Client: How does a binder cover exposed hydrophobic side chains when charged and hydrogen-bonding groups lie right beside them? That is the problem at this site on the bacterial sensory transduction protein regX3, and my binder is a nanobody.

Target: MGPPRVLIVEDEPNIVLSLEFLMKKAGLETEVVRDGRAALARLDGEPADVVILDLMLPGVDGFEILRELRSRPGWSQTRVVVLTARGRQNERERGLELGADDYVTKPFSTRELLERVKALLAGGADG

Starting nanobody: QVQLVESGGGLVQPGGSLRLSCVASGFSISSSDVGILGWFRQAPGKEREGLSMIDILDGGDTSYSDSVKGRFTISRDNAKNTVYLQMNSLKPEDTAVYYCLALRFIRGEDEYYWGQGTQVTVSS

A model of the two together, with the target as the first chain:
Amino acid sequence: MGPPRVLIVEDEPNIVLSLEFLMKKAGLETEVVRDGRAALARLDGEPADVVILDLMLPGVDGFEILRELRSRPGWSQTRVVVLTARGRQNERERGLELGADDYVTKPFSTRELLERVKALLAGGADG
Amino acid sequence: QVQLVESGGGLVQPGGSLRLSCVASGFSISSSDVGILGWFRQAPGKEREGLSMIDILDGGDTSYSDSVKGRFTISRDNAKNTVYLQMNSLKPEDTAVYYCLALRFIRGEDEYYWGQGTQVTVSS
């Protein structure tokens, strides 16, 4: 098994850079997709071990990306953490109903998000 | 009242050097709530690009993007409350507005603080 792969679906540059920095230090491989159409197209490729999905991407229904991800048998083992804005409790509940494994509101701690990703990867390894 | 103010930009010939400074006010860059200090840039018509970071909470480890590794060096002077970017072997492709960033962990959340930027132009 190679290093775990994290797909980051996020267009905010400071978040992307801090996540890439911390995850690389933690021994994770990262791939960044900054727009929702590119994210949908990426689902035709090899599945990631974890997806961090920003529901707040402009011009894109983040719930459609999540729904598409969960409809694909190749991505059935992929863990998904959704990012949402403060005050959007409906999006948190809907994301979990659509199959997200965790959620995080912006603004957030990138170190705590890293620890959640590591926990999801460790839980998958117990299988 | 938190501010980051960049300076040291300007016009330079290819192969030249510049040293950017980012002076913080309203907080100390050595405070226990500071997690990351970093430099970004944005060229006209391009997305903002992360260049370098210091991970304060993990021993001050530095990281560099592939585009600047070996040419740029991030550093800091806690006494002057200042973060630096030493830029060597400059290329026309380095032309951009340069921004500094402080990531602070306050009340359970990361908060991102940006400077207003300083222009760097590399041209013969």

Consultant: The target's helices present nonpolar L17, F21 and L22 among polar N14 and S18 and positive K25 and R111. Nearby, a loop runs from P107 through S109 into a helix at T110. Every structure here is a model of the complex, and every outcome a prediction rather than a measurement. Numbering is sequential along each chain, not by an antibody scheme. Each variant is compared with the parent, meaning the best design so far.

Client: What does Y112→L do in the binder's CDR3?

Consultant: Predicted affinity is lower. Y112 rests against the target's N14 and hydrogen-bonds to S18, whereas the leucine variant cannot be placed reliably. Losing both ring and hydroxyl is the likely cause.

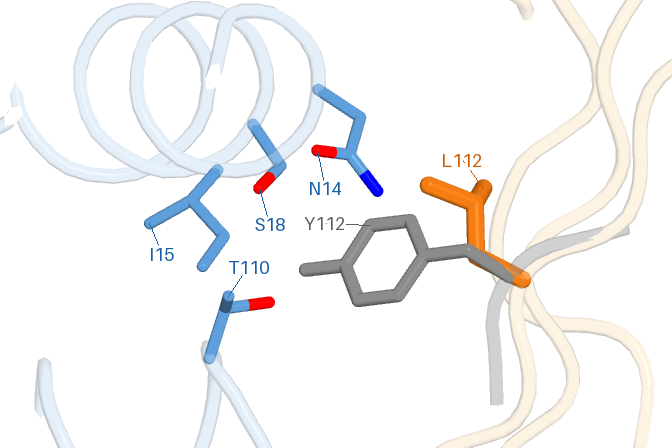
Y112→L overlaid on the parent's pose, with the old side chain gray, the new one orange, and target N14, I15, S18 and T110 blue. Dashes in these pictures mark polar contacts in a single prediction; some don't hold up in repeat predictions, and the text doesn't count them.

Client: And L57→S, in CDR2?

Consultant: Predicted affinity is about the same, so the parent stays. Leucine lies against the target's R111, while serine finds no lasting partner. The binder's D55 also loses its salt bridge to R111, and its F105 shifts onto that arginine, perhaps compensating.

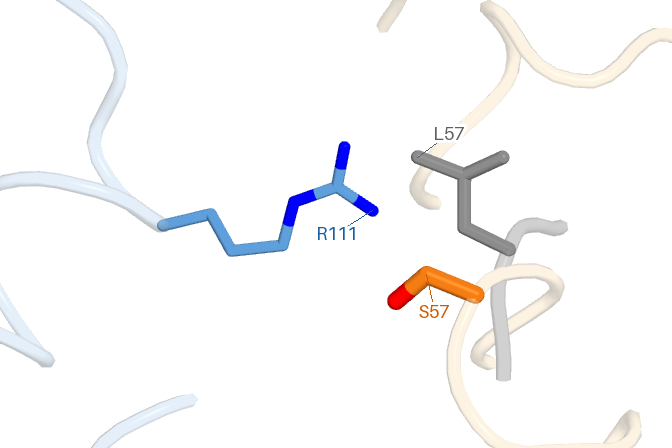
L57→S beside target R111.

Client: What about reversing a CDR3 charge with E109→R?

Consultant: The modelled interface improves, and this becomes the parent. Glutamate forms a salt bridge with the target's R86 and touches P107; arginine keeps only the P107 contact. Elsewhere, the binder's G108 gains a backbone hydrogen bond with target S109, and Y112 gains one to the backbone of target N14. These may outweigh the lost bridge, though the arginine's own contacts do not explain the gain.

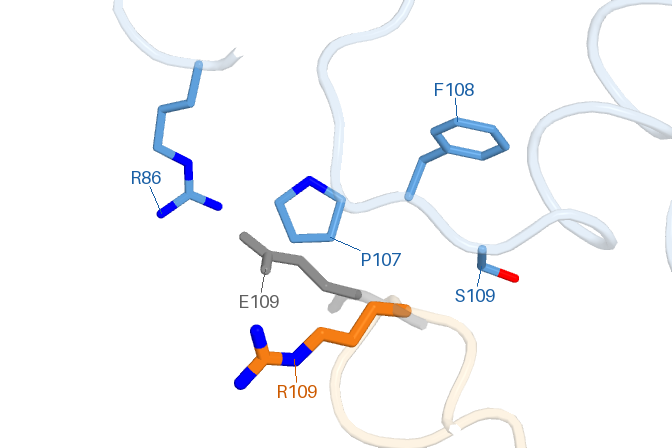
E109→R with target R86, P107, F108 and S109.

Client: How does D61→W fare in CDR2?

Consultant: Predicted affinity is higher, and W61 is carried forward with R109. In the parent, aspartate only leans on the target's K25, while tryptophan reaches both K25 and F21. Its broad ring plausibly covers the phenyl group and the lysine's hydrocarbon stem together. A hydrogen bond also appears between the binder's G35 backbone and target R111.

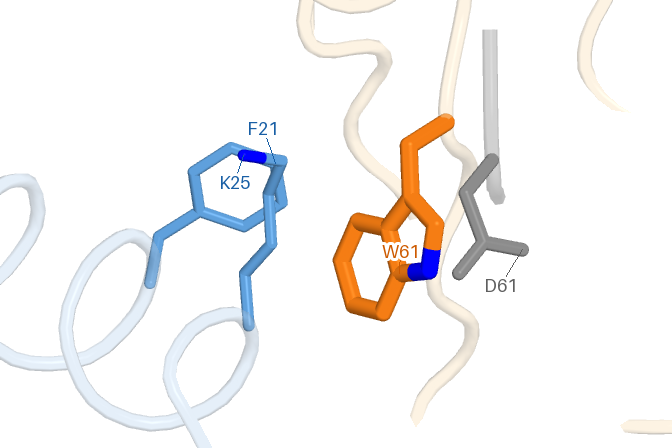
D61→W with target F21 and K25.

Client: Suppose D55→W and D110→N come together.

Consultant: The modelled interface deteriorates sharply, leaving no dependable pose. In the parent, D55 in CDR2 bridges the target's K25 and R111, while D110 in CDR3 hydrogen-bonds to both the backbone and side chain of target T110. Each replacement removes a negative charge from a polar network, but their effects cannot be separated.

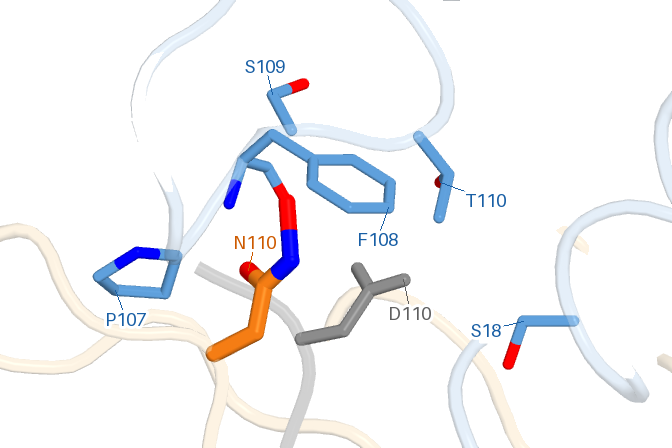
D110→N with target S18 and P107 through T110.

Client: What happens with Y112→S?

Consultant: Predicted affinity is far lower, and the binding geometry becomes uncertain. The parent's tyrosine lies against the target's N14 and S18 and hydrogen-bonds to both. Serine has a hydroxyl too, but presumably lacks the reach and surface to do that job.

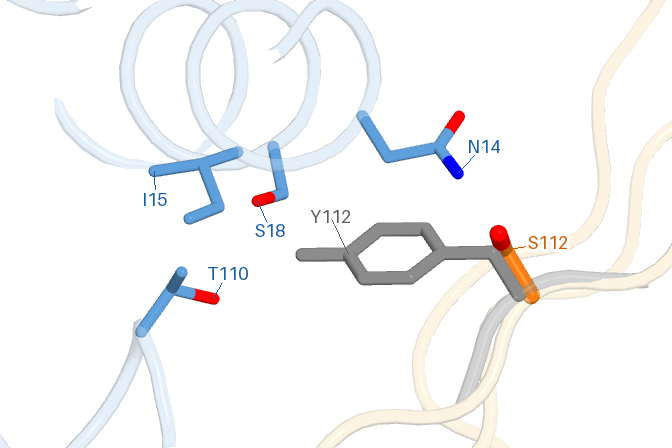
Y112→S overlaid on the parent's pose, near target N14, I15, S18 and T110.

Client: How about W61→D with R109→Q?

Consultant: The pair lowers predicted affinity. Aspartate makes a salt bridge with the target's K25 but gives up F21, and glutamine keeps target P107 but leaves F108. The binder's D110 also loses its backbone bond to F108. Glutamine does remove a positive charge near target R86, so better charge matching seems not to repay the lost contacts, although neither replacement is isolated here.

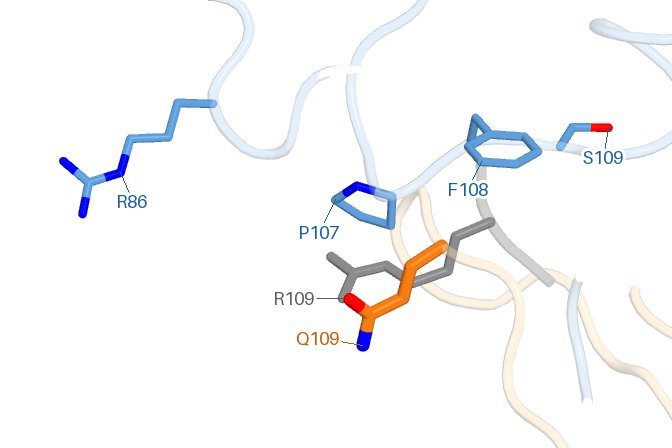
R109→Q with target R86, P107, F108 and S109.

Client: What does adding a methyl group in CDR1, G35→A, do?

Consultant: Predicted affinity is much lower. The parent's glycine hydrogen-bonds through its backbone to the target's R111, and with alanine no convincing complex emerges. The methyl may crowd this spot, or the loop may need backbone angles that favor glycine.

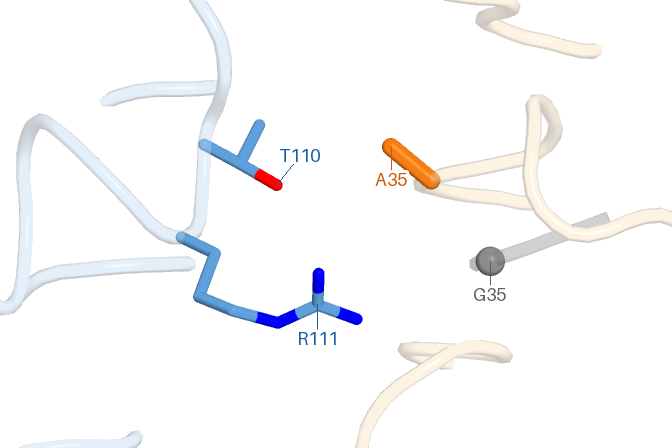
G35→A beside target T110 and R111.

Client: And Y112→F?

Consultant: The modelled interface deteriorates. Phenylalanine still sits against the target's N14 and S18, but both hydrogen bonds vanish. Since only the hydroxyl differs, this suggests that the ring supports the pose while the hydroxyl adds to predicted affinity.

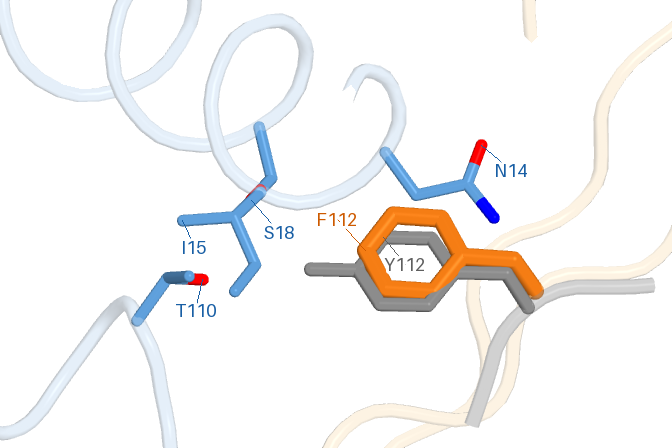
Y112→F with target N14, I15, S18 and T110.

Client: Where does W61→Q land?

Consultant: Below the parent in predicted affinity. Glutamine holds neither of tryptophan's partners, target F21 and K25, and the binder's G35 and D55 lose their links to R111. Its L103 and F105 pick up contacts along the target helix, apparently too little to replace the ring.

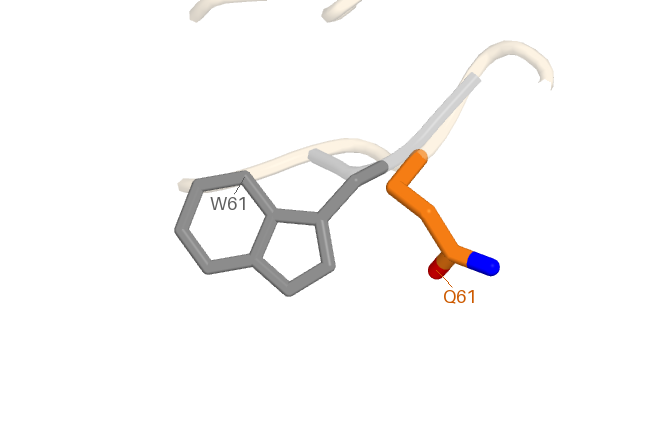
W61→Q with the parent overlaid on the variant's pose, and no target residue near enough to draw.

Client: What about I36→L in CDR1 together with Y112→H?

Consultant: Predicted affinity falls steeply, with no trustworthy placement of the binder. I36 ordinarily nestles against the target's F21 and L22, and leucine branches differently. Histidine is shorter than tyrosine and may miss the bonds to target N14 and S18. Either replacement, or both, could be responsible.

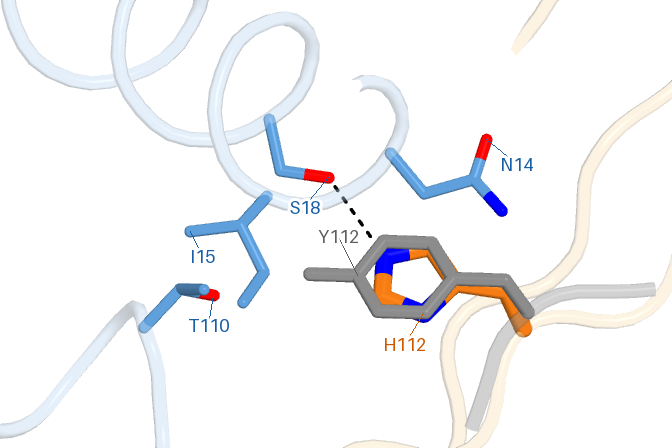
Y112→H with target N14, I15, S18 and T110.

Client: And Y112→R alone?

Consultant: The modelled interface deteriorates greatly, and the pose is unresolved. Arginine has length and hydrogen-bond donors, but a flexible, charged chain probably cannot reproduce the fit of a rigid phenol against the target's N14 and S18.

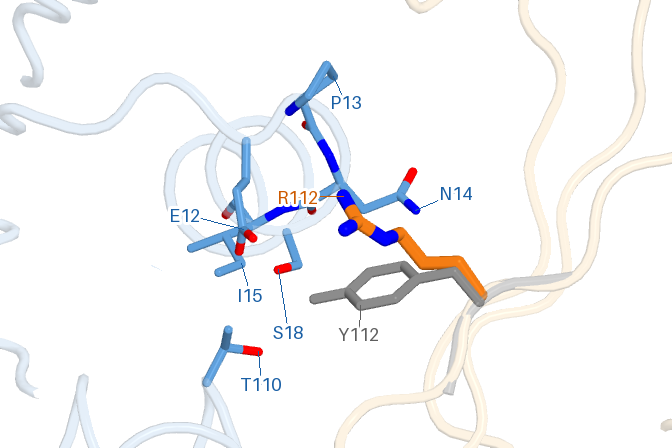
Y112→R overlaid on the parent's pose, near target E12 through I15, S18 and T110.

Client: What comes of M53→V in CDR2?

Consultant: Far lower predicted affinity. Methionine lies against the target's F21, while the valine variant has no well-defined pose. Valine is also nonpolar, but it is shorter and branches next to the backbone, so it may fail to reach the ring.

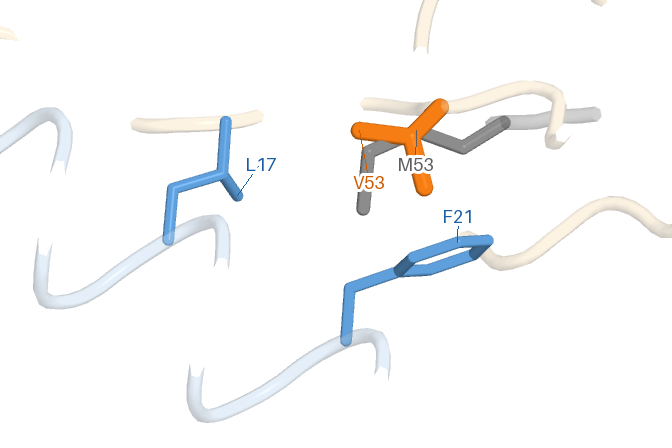
M53→V with target L17 and F21.

Client: How does D55→E compare with the parent?

Consultant: Its predicted affinity is much lower, and its contacts cannot be assigned with confidence. Aspartate fits against the target's F21 and K25 while pairing with both K25 and R111. Glutamate keeps the charge but adds a methylene, which suggests that the carboxylate's exact placement matters.

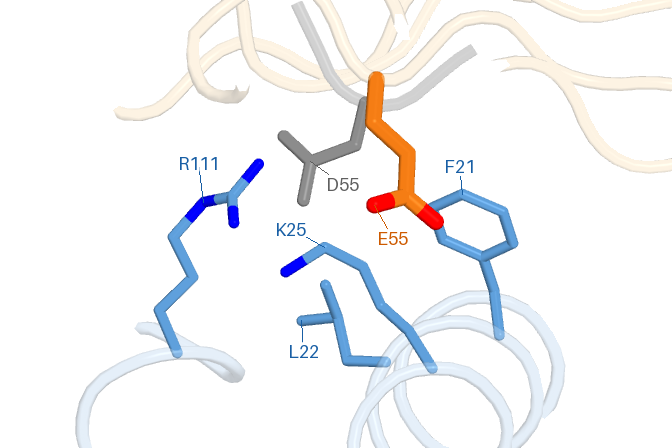
D55→E overlaid on the parent's pose, near target F21, L22, K25 and R111.

Client: What about D110→L?

Consultant: The modelled interface deteriorates severely, with no settled arrangement. D110 pairs its backbone with the target's F108, touches S109 and hydrogen-bonds to T110. A carboxylate suits the exposed backbone NH groups at the start of a helix, and leucine would probably cover them without offering an acceptor.

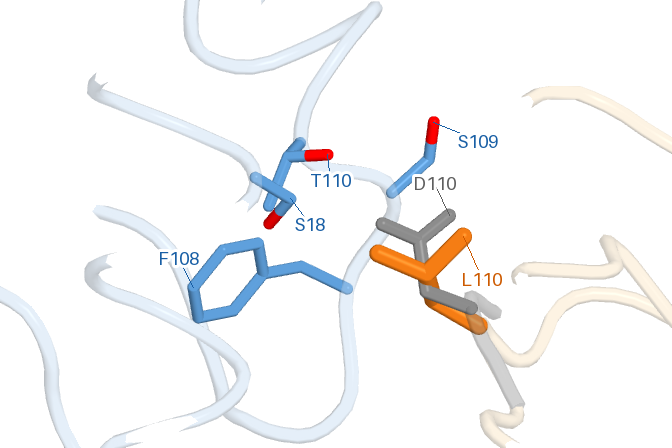
D110→L overlaid on the parent's pose, near target S18, F108, S109 and T110.

Client: And M53→L?

Consultant: Predicted affinity is lower. Leucine touches the target's F21 just as methionine does, so the contacts do not explain the drop. Taken with valine, it hints that a long, unbranched chain fits best.

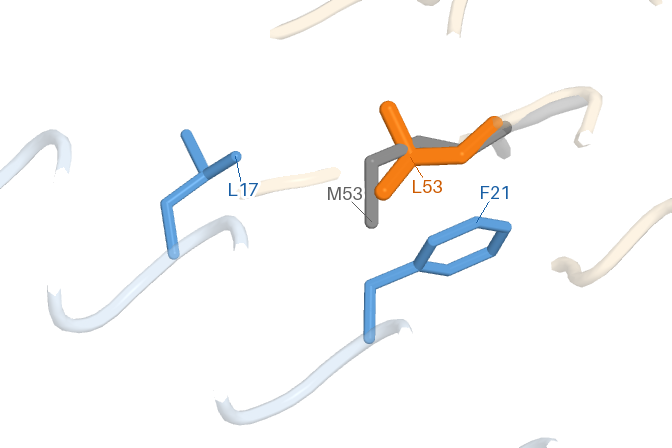
M53→L with target L17 and F21.

Client: What happens when L57→Q is combined with F105→T in CDR3?

Consultant: Predicted affinity is higher, and both replacements enter the parent. Glutamine keeps leucine's contact with the target's R111. Threonine only grazes target S109, where phenylalanine rests, and the binder's G108 regains its backbone bond to S109. A smaller side chain may let CDR3 settle against that loop, but neither replacement can be credited alone.

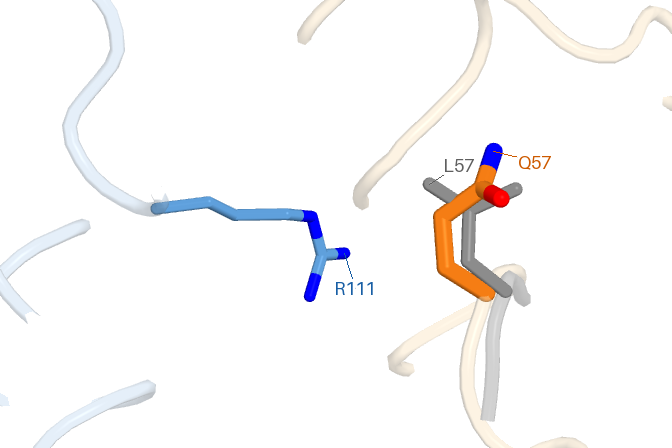
L57→Q beside target R111.

Client: On that parent, what do M53→L and W61→D do together?

Consultant: They make predicted affinity far lower. Leucine still meets the target's F21, while aspartate trades tryptophan's packing against F21 and K25 for a salt bridge to K25. The binder's L101 also leaves target L17, and Y112 loses its bond to the N14 backbone. Disturbing two neighbors of F21 at once may compound the cost.

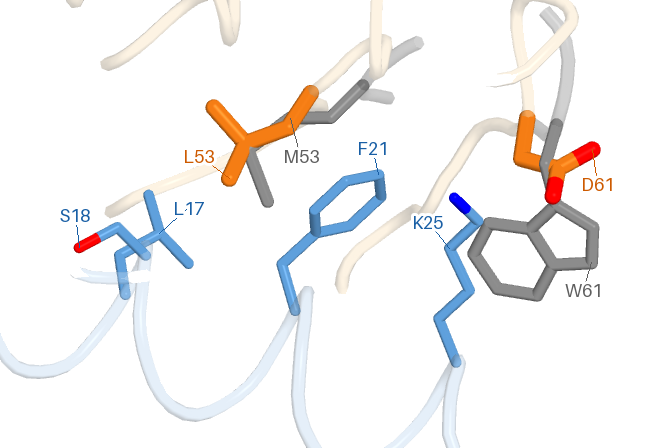
M53→L and W61→D with target L17, S18, F21 and K25.

Client: Which design comes out best overall?

Consultant: The one carrying L57→Q, D61→W, F105→T and E109→R. Its predicted affinity is far higher than the starting nanobody's, and its interface is modelled with confidence.

Its sequence is: QVQLVESGGGLVQPGGSLRLSCVASGFSISSSDVGILGWFRQAPGKEREGLSMIDIQDGGWTSYSDSVKGRFTISRDNAKNTVYLQMNSLKPEDTAVYYCLALRTIRGRDEYYWGQGTQVTVSS

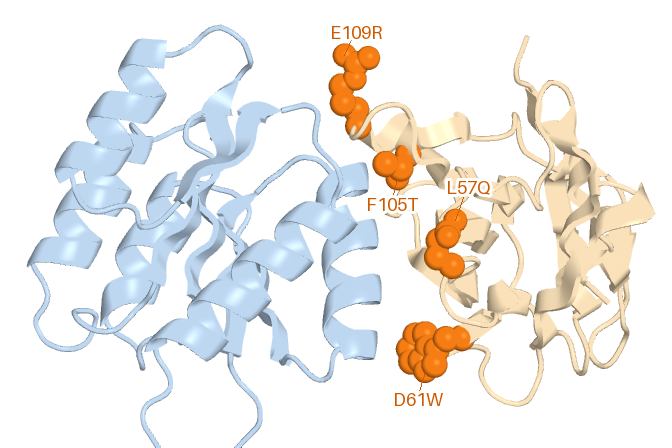
The whole final complex, with the target pale blue, the binder pale orange, and side chains that differ from the start as orange spheres.

Client: So what does this target want from a binder?

Consultant: The predictions favor nonpolar cover around the target's F21, with a broad aromatic ring at binder position 61 and flexible methionine at 53, alongside I36. The binder's F40, L101 and W114 cover target L17, though no variant tests them.

Around that patch, they favor precisely placed polar groups: aspartate at 55 between target K25 and R111, aspartate at 110 against target T110, and tyrosine at 112, with both ring and hydroxyl, against target N14 and S18. Glycine is preferred at 35, where the backbone meets target R111. Arginine at 109, and glutamine at 57 combined with threonine at 105, are favored too, and both gains coincide with backbone pairing to target S109.

They argue against replacing Y112, enlarging G35 or D55, putting a branched chain at 53, or making 110 nonpolar. They also caution against choosing by charge alone, since at both 61 and 109 an acid able to form a salt bridge gives lower predicted affinity than a residue that forms none.